# Reading a minibinder interface, swap by swap

The target is a virulence factor from Serratia plymuthica, or possibly one domain of it.

Target sequence: MQLDYELKKDKRKILYEKGEELIYLYIKWAKYVSMFQTQNIQLLKGDLTESVALKVRSETSENIDHDRVLALIHAYFPEIKVQFDVADKYRSEAVMAYFAFKAGSKSKSDTLDAIHENADLFDREVKVFNEKLSEILKVNN

Starting minibinder, 76 residues: MLDSSDLKAVRAAAEDFANSSDISEAFAKFASALSKFMPDAEDRIEAIKLIKEIKKEYKFSPEVRDALDFVEFGLM

Co-folded model of the target and the binder:
């Protein structure tokens, strides 16, 4: 009875700590992705040089830890994986549009449209992810 | 599902990059080889590790290295 209560209390504490870590890392990644897409729009419009973009990306990418984010999801919050994958899909679509432009297979106009659409969907899905994770932490508390 | 042939294709594209005088063509080939990795975050982590290995193995011009960096940052 008493040991079982203490084990449940310890599990809730660990879950809360891991959930806070996941939110922190996810928000850093989401900010990087949003900045990346904004910079790609600026590059397309001629308002930013590739040299400056690469420098900023190099500096901000040091804060990205995909291995840890995926580990936290798989070990502690497997139910949130769907929301991660949806956001990640929008990120991937926007990046691939820019790669297609750089490769000469997509027009500037079509690339701008694709980036704007997918970046908006990404930002909305980030909010969904954060809301669902917060809800999971409340229910398990 | 990715396998060792998908990783070999990325390495082959990077080796062509090392010898290419056409940066635009090299980027297109490299981006094409990486497109199979793009949908899944775990696959992209693996591709990033491979790009880092390739950067250590080959001497690239600054322009080619910038293109590799550009692609790598898009995988994150």
């Amino acid at each position: 009875m008493q040991l079982d209560y203490e084990l449940k209390k310890d599990k809730r504490k660990i879950l809360y700590e891991k959930g806070e870590e996941l939110i922190y890392l996810y928000i850093k990644w989401a900010k990087y992705v949003s900045m990346f897409q904004t910079q790609n729009i600026q590059l397309l419009k001629g308002d930013l040089t590739e040299s400056v973009a690469l420098k900023v990306r190099s500096e901000t990418s040091e804060n990205i830890d995909h291995d840890r984010v995926l580990a936290l999801i798989h070990a502690y919050f497997p139910e949130i994986k769907v929301q991660f994958d949806v956001a990640d899909k929008y990120r991937s679509e926007a990046v691939m549009a820019y790669f297609a432009f750089k490769a000469g297979s997509k027009s500037k106009s079509d690339t701008l449209d694709a980036i704007h659409e997918n970046a908006d969907l990404f930002d909305r899905e980030v909010k969904v992810f954060n809301e669902k994770l917060s809800e999971i932490l409340k229910v398990n508390n | 599902m990715l396998d060792s042939s998908d990783l070999k294709a990325v390495r082959a594209a990077a080796e062509d990059f090392a010898n290419s005088s056409d940066i635009s063509e090299a980027f297109a080939k490299f981006a094409s080889a990486l497109s199979k990795f793009m949908p899944d975050a775990e696959d992209r982590i693996e591709a990033i590790k491979l790009i880092k290995e390739i950067k250590k193995e080959y001497k690239f011009s600054p322009e080619v290295r910038d293109a590799l960096d550009f692609v790598e940052f898009g995988l994150m």

The site is helical. It offers hydrophobic side chains, including Leu54, Val95, Met96 and Phe99, alongside charged ones such as Asp67, Asp88, Arg91 and Lys102. The binder meets it mainly with helices 2, 3 and 4.

Each mutant is built on the running best, initially the starting design, and compared with it. All structures here are computational predictions, and all outcomes are scores of their interfaces rather than measurements.

## 1. I45R and F73E

Binder Ile45, in helix 3, rests against target His66 and Asp67. Binder Phe73, in helix 4, lies against target Leu54, Arg57, Ser58 and Ser61, while its backbone hydrogen-bonds to Tyr32.

The pair is predicted to be severely damaging. No reliable complex emerges, perhaps because both swaps put charge where nonpolar side chains were packed.

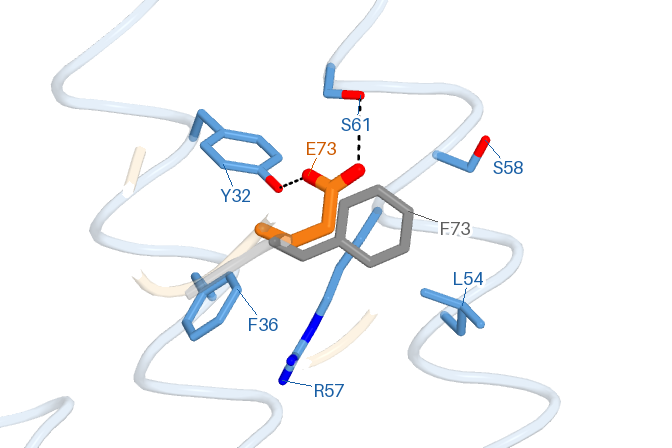
F73E near target Tyr32, Leu54 and Arg57, with the old side chain gray, the new one orange and target residues blue. Here and below, any dashes link polar atoms that lie close in one sampled model; some don't hold up in repeat predictions, and the text doesn't count them.

## 2. I45K and F73Y

The same binder positions change: Ile45 beside target Asp67, and Phe73 beside target Ser58.

This mutant is far inferior by the score. Lys45 forms a salt bridge with target Asp67 and Tyr73 adds a hydrogen bond to target Ser58, but binder Phe70 leaves target Phe99. The new polar bonds may not repay the cost of shedding water.

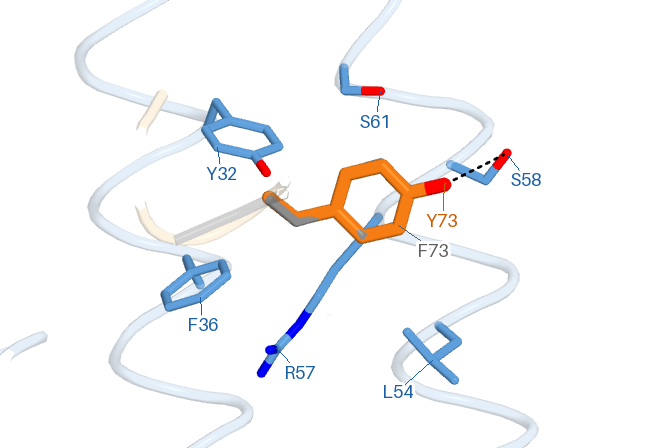
F73Y beside target Leu54, Arg57, Ser58 and Ser61.

## 3. F27H and F70N

Binder Phe27, in helix 2, touches target Phe99 and Lys102. Binder Phe70, in helix 4, touches target Leu54, Tyr98 and Phe99.

Predicted binding is greatly reduced. His27 retains target Lys102, while Asn70 retains target Leu54 and hydrogen-bonds to Arg57. Neither packs against Phe99, so poorer coverage of that ring is a plausible cause.

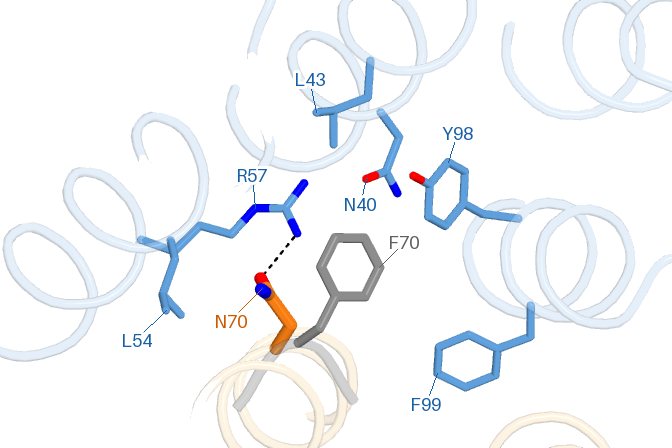
F70N among target Leu54, Arg57, Tyr98 and Phe99.

## 4. F27G and K49R

These swaps replace binder Phe27, next to target Phe99 and Lys102, and helix 3's Lys49, which only grazes target Asp67.

The score falls steeply, and the binder cannot be placed with confidence. Glycine removes the ring and tends to destabilize helices, making it the likelier culprit, though its effect is not isolated.

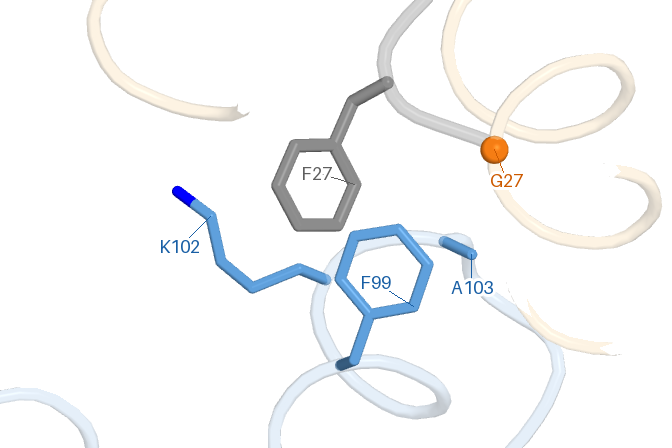
F27G facing target Phe99, Lys102 and Ala103.

## 5. R44Q and F70H

Binder Arg44, in helix 3, forms a salt bridge with target Asp88 while lying against the like-charged Arg91. Binder Phe70 contacts target Leu54, Tyr98 and Phe99.

The result is much inferior to the running best. Gln44 hydrogen-bonds to target Asp88 and Arg91, and His70 to target Glu50 and Arg57. These bonds probably fail to offset the lost salt bridge and the departure of binder residues 70 and 38 from target Phe99.

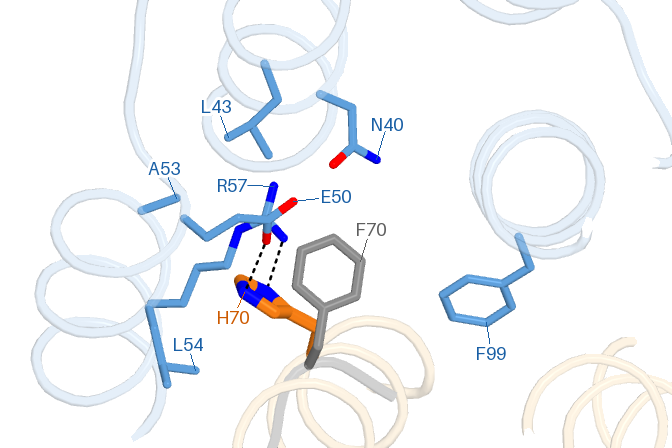
F70H with target Glu50, Leu54, Arg57 and Phe99.

## 6. R44M and D69N

Binder Arg44, the partner of target Asp88, changes along with helix 4's Asp69, which brushes target Leu54.

Predicted binding drops sharply, leaving no trustworthy arrangement to inspect. Methionine cannot form the salt bridge, which may contribute.

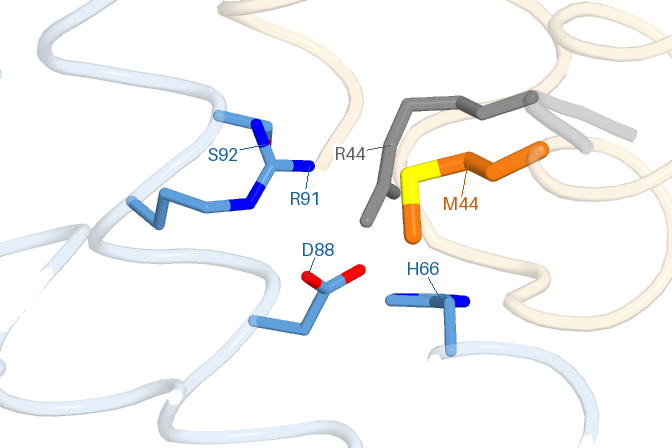
R44M near target His66, Asp88 and Arg91.

## 7. A67N and V71L

In binder helix 4, Ala67 has no consistent target partner, and Val71 leans on target Phe99.

Predicted binding is improved, and both swaps enter the running best. Leu71 stays on Phe99, Asn67 lightly touches target Lys102, and binder Phe70 gains packing against that lysine. Leucine's longer reach and greater liking for helices may help, but the credit cannot be divided.

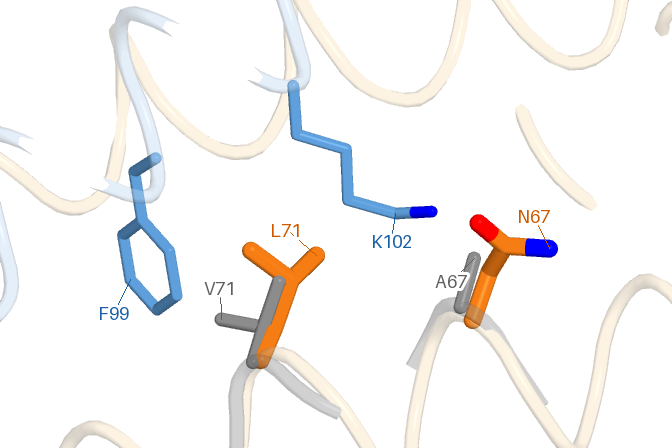
V71L and A67N beside target Phe99 and Lys102.

## 8. F27V and F70L

Binder Phe27 now sits against target Lys102 and Ala103, while binder Phe70 reaches target Leu43, Leu54, Tyr98, Phe99 and Lys102.

Shrinking both is predicted to be highly damaging, and no dependable pose results. Valine and leucine remain hydrophobic, but together they may leave too much space unfilled.

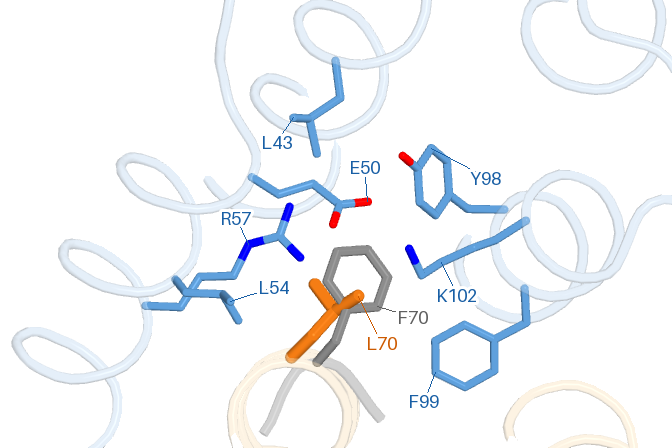
F70L, laid onto the earlier design's pose, among target Leu54, Tyr98, Phe99 and Lys102.

## 9. D66W and F73T

Binder Asp66, in helix 4, shares target Leu54 with binder Phe73, whose ring also covers target Arg57, Ser58 and Ser61.

The mutant is inferior by the score. Trp66 packs against target Glu50 and Leu54. Thr73 keeps the backbone bond to target Tyr32 but packs only against Arg57, and binder Phe70 loses target Leu43 and Leu54. The added bulk apparently does not compensate.

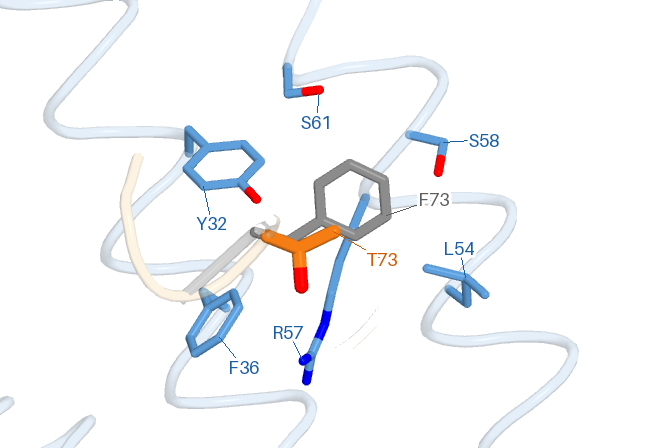
F73T opposite target Tyr32, Leu54 and Arg57.

## 10. A28Q and F73L

Binder Ala28, in helix 2, touches target Ala103, and binder Phe73 lies along the target helix from Leu54 to Ser61.

Predicted binding is reduced. Gln28 still meets Ala103, whereas Leu73 holds target Tyr32, Arg57 and Ser58 but gives up Leu54 and Ser61. Leucine seems only a partial substitute for the broad ring.

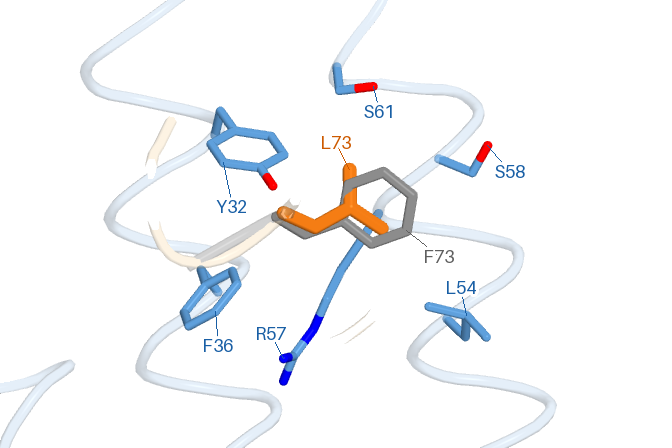
F73L alongside target Leu54, Arg57, Ser58 and Ser61.

## 11. L71A and G74P

In binder helix 4, Leu71 contacts target Phe99, and the Gly74 backbone hydrogen-bonds to target Arg91.

These swaps are predicted to be strongly damaging. Pro74 keeps the bond and gains target Phe36, Val95 and Phe99, but Ala71 scarcely reaches Phe99. Lost leucine packing, helix strain from proline, or both may outweigh the gains.

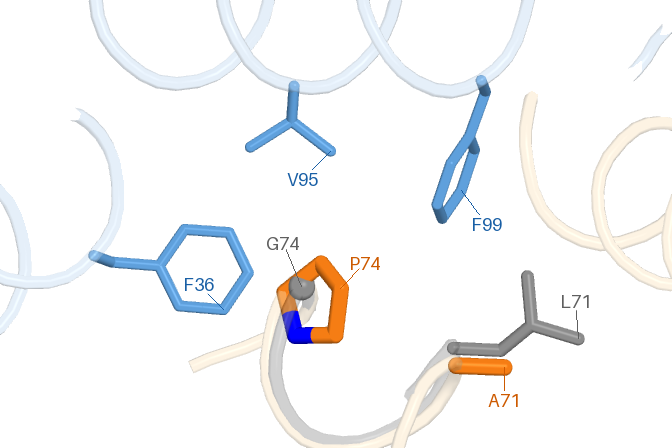
G74P and L71A near target Phe36, Val95 and Phe99.

## 12. A28W and F70M

Binder Ala28 fits against target Ala103, and binder Phe70 occupies the patch around target Leu54, Tyr98 and Phe99.

By the score, the mutant is far inferior. Trp28 reaches target Phe99 and Lys102, and Met70 meets target Phe36, Leu54 and Phe99. Binder Phe27 loses target Lys102 and Ala103, suggesting that tryptophan crowds out its neighbor.

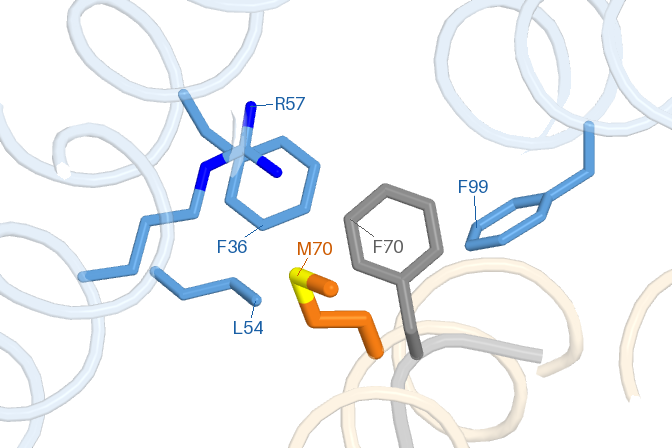
F70M, with the old binder laid onto the new pose, near target Phe36, Leu54 and Phe99.

## 13. I45P and L75Y

Binder Ile45 lies against target His66 and Asp67, while helix 4's Leu75 just skims target Arg91.

A large loss in predicted binding follows, with no convincing docked structure. Proline lacks the backbone amide hydrogen that helices use, so it may disrupt helix 3.

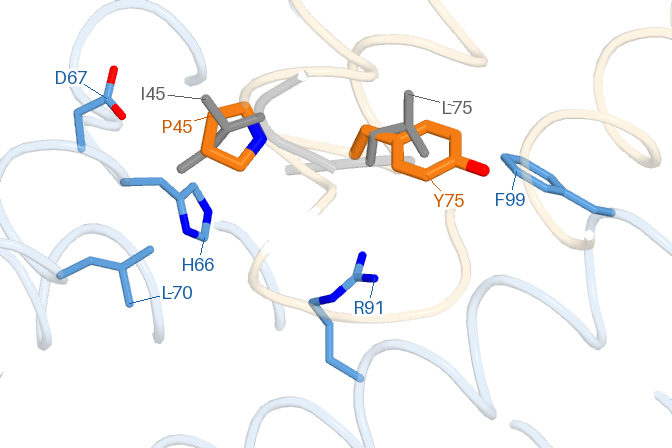
I45P and L75Y, laid onto the earlier design's pose, with target His66, Asp67, Arg91 and Phe99.

## 14. F27Q and S35W

In binder helix 2, Phe27 contacts target Lys102 and Ala103, and Ser35 makes glancing contact with target Met96.

The combination is predicted to be very damaging. Trp35 settles on Met96, but Gln27 finds no lasting partner and binder Ala28 loses target Ala103. That part of the helix may be lifting away.

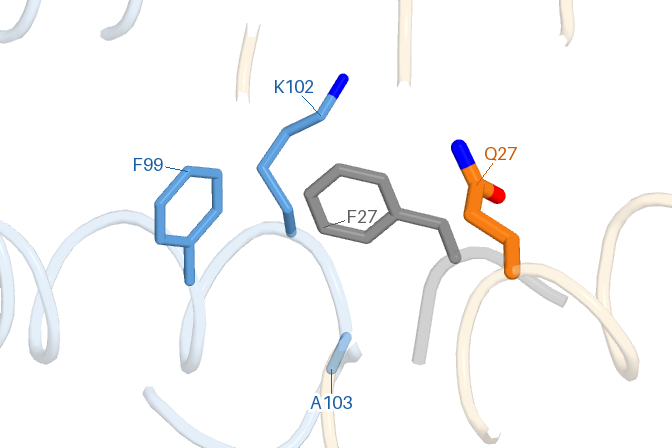
F27Q facing target Phe99, Lys102 and Ala103.

## 15. F70D and L75Y

Binder Phe70 touches target Leu43, Leu54, Tyr98, Phe99 and Lys102. Binder Leu75 has only marginal contact with target Arg91.

This mutant is superior by the score and becomes the running best. Asp70 forms a salt bridge with target Lys102, despite the like charge of nearby target Glu50, and Tyr75 packs against target Phe99. Tyrosine plausibly takes over covering Phe99, freeing position 70 for a charge pair, although neither swap is tested alone. Since L75Y also appears in mutant 13, proline becomes the stronger suspect there.

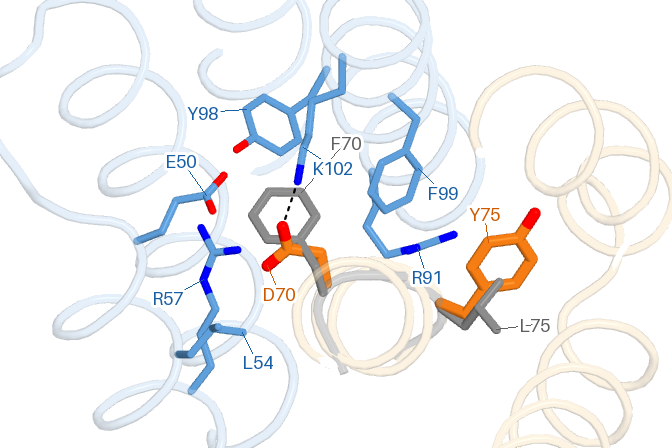
F70D and L75Y among target Glu50, Arg91, Phe99 and Lys102.

## 16. R44M and L71F

Binder Arg44 now hydrogen-bonds to target His66, besides pairing with Asp88 and lying against Arg91. Binder Leu71 rests on target Phe99.

Predicted binding is heavily reduced. Phe71 still touches Phe99, but Met44 disengages from the target and binder Met38 loses target Val95 and Phe99. As in mutant 6, the missing salt bridge is a likely factor, and the larger ring may also disturb packing.

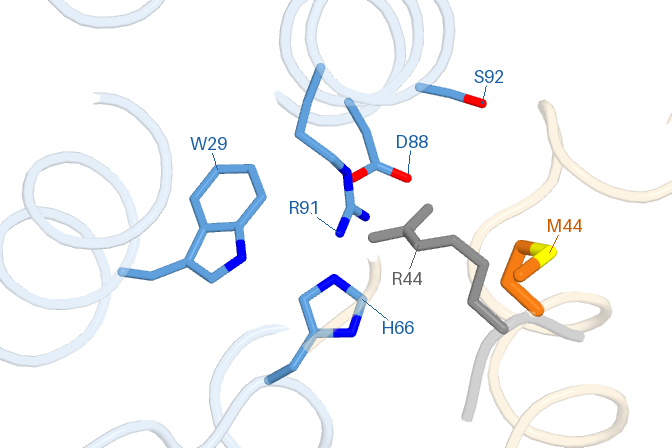
R44M near target Trp29, His66, Asp88 and Arg91.

## The final design and what the target favors

The overall best is mutant 15, which carries A67N, F70D, V71L and L75Y. It outscores the start and has a confidently predicted interface.

Final sequence: MLDSSDLKAVRAAAEDFANSSDISEAFAKFASALSKFMPDAEDRIEAIKLIKEIKKEYKFSPEVRDNLDDLEFGYM

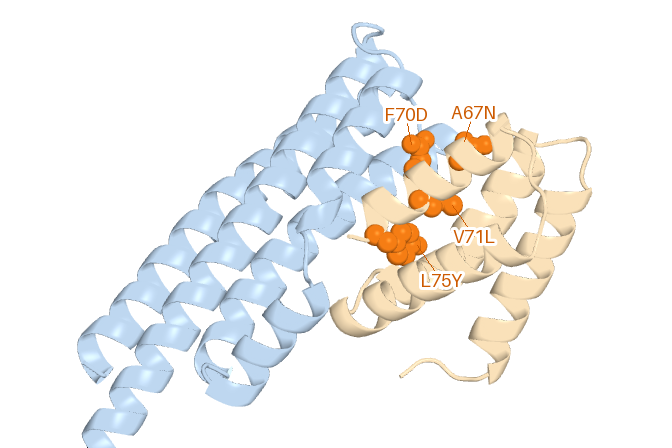
The final complex, with the target pale blue, the binder pale orange and side chains that differ from the start as orange spheres.

The predictions favor hydrophobic cover for target Phe99, supplied here by binder Met38, Leu71 and Tyr75. They also favor binder Phe27 against target Lys102 and Ala103, a small neighbor at 28, and binder Phe73 along target Leu54 to Ser61. On helix 3, they favor Arg44 paired with target Asp88 and nonpolar Ile45 beside target His66 and Asp67. Binder position 70 can carry phenylalanine or, alongside Tyr75, an aspartate that pairs with target Lys102.

The same predictions argue against prolines in the contacting helices, smaller or more polar residues at 27 and 73, an uncharged residue at 44, and bulk that displaces neighboring contacts. Because the swaps come in pairs, each preference for a single position remains an inference.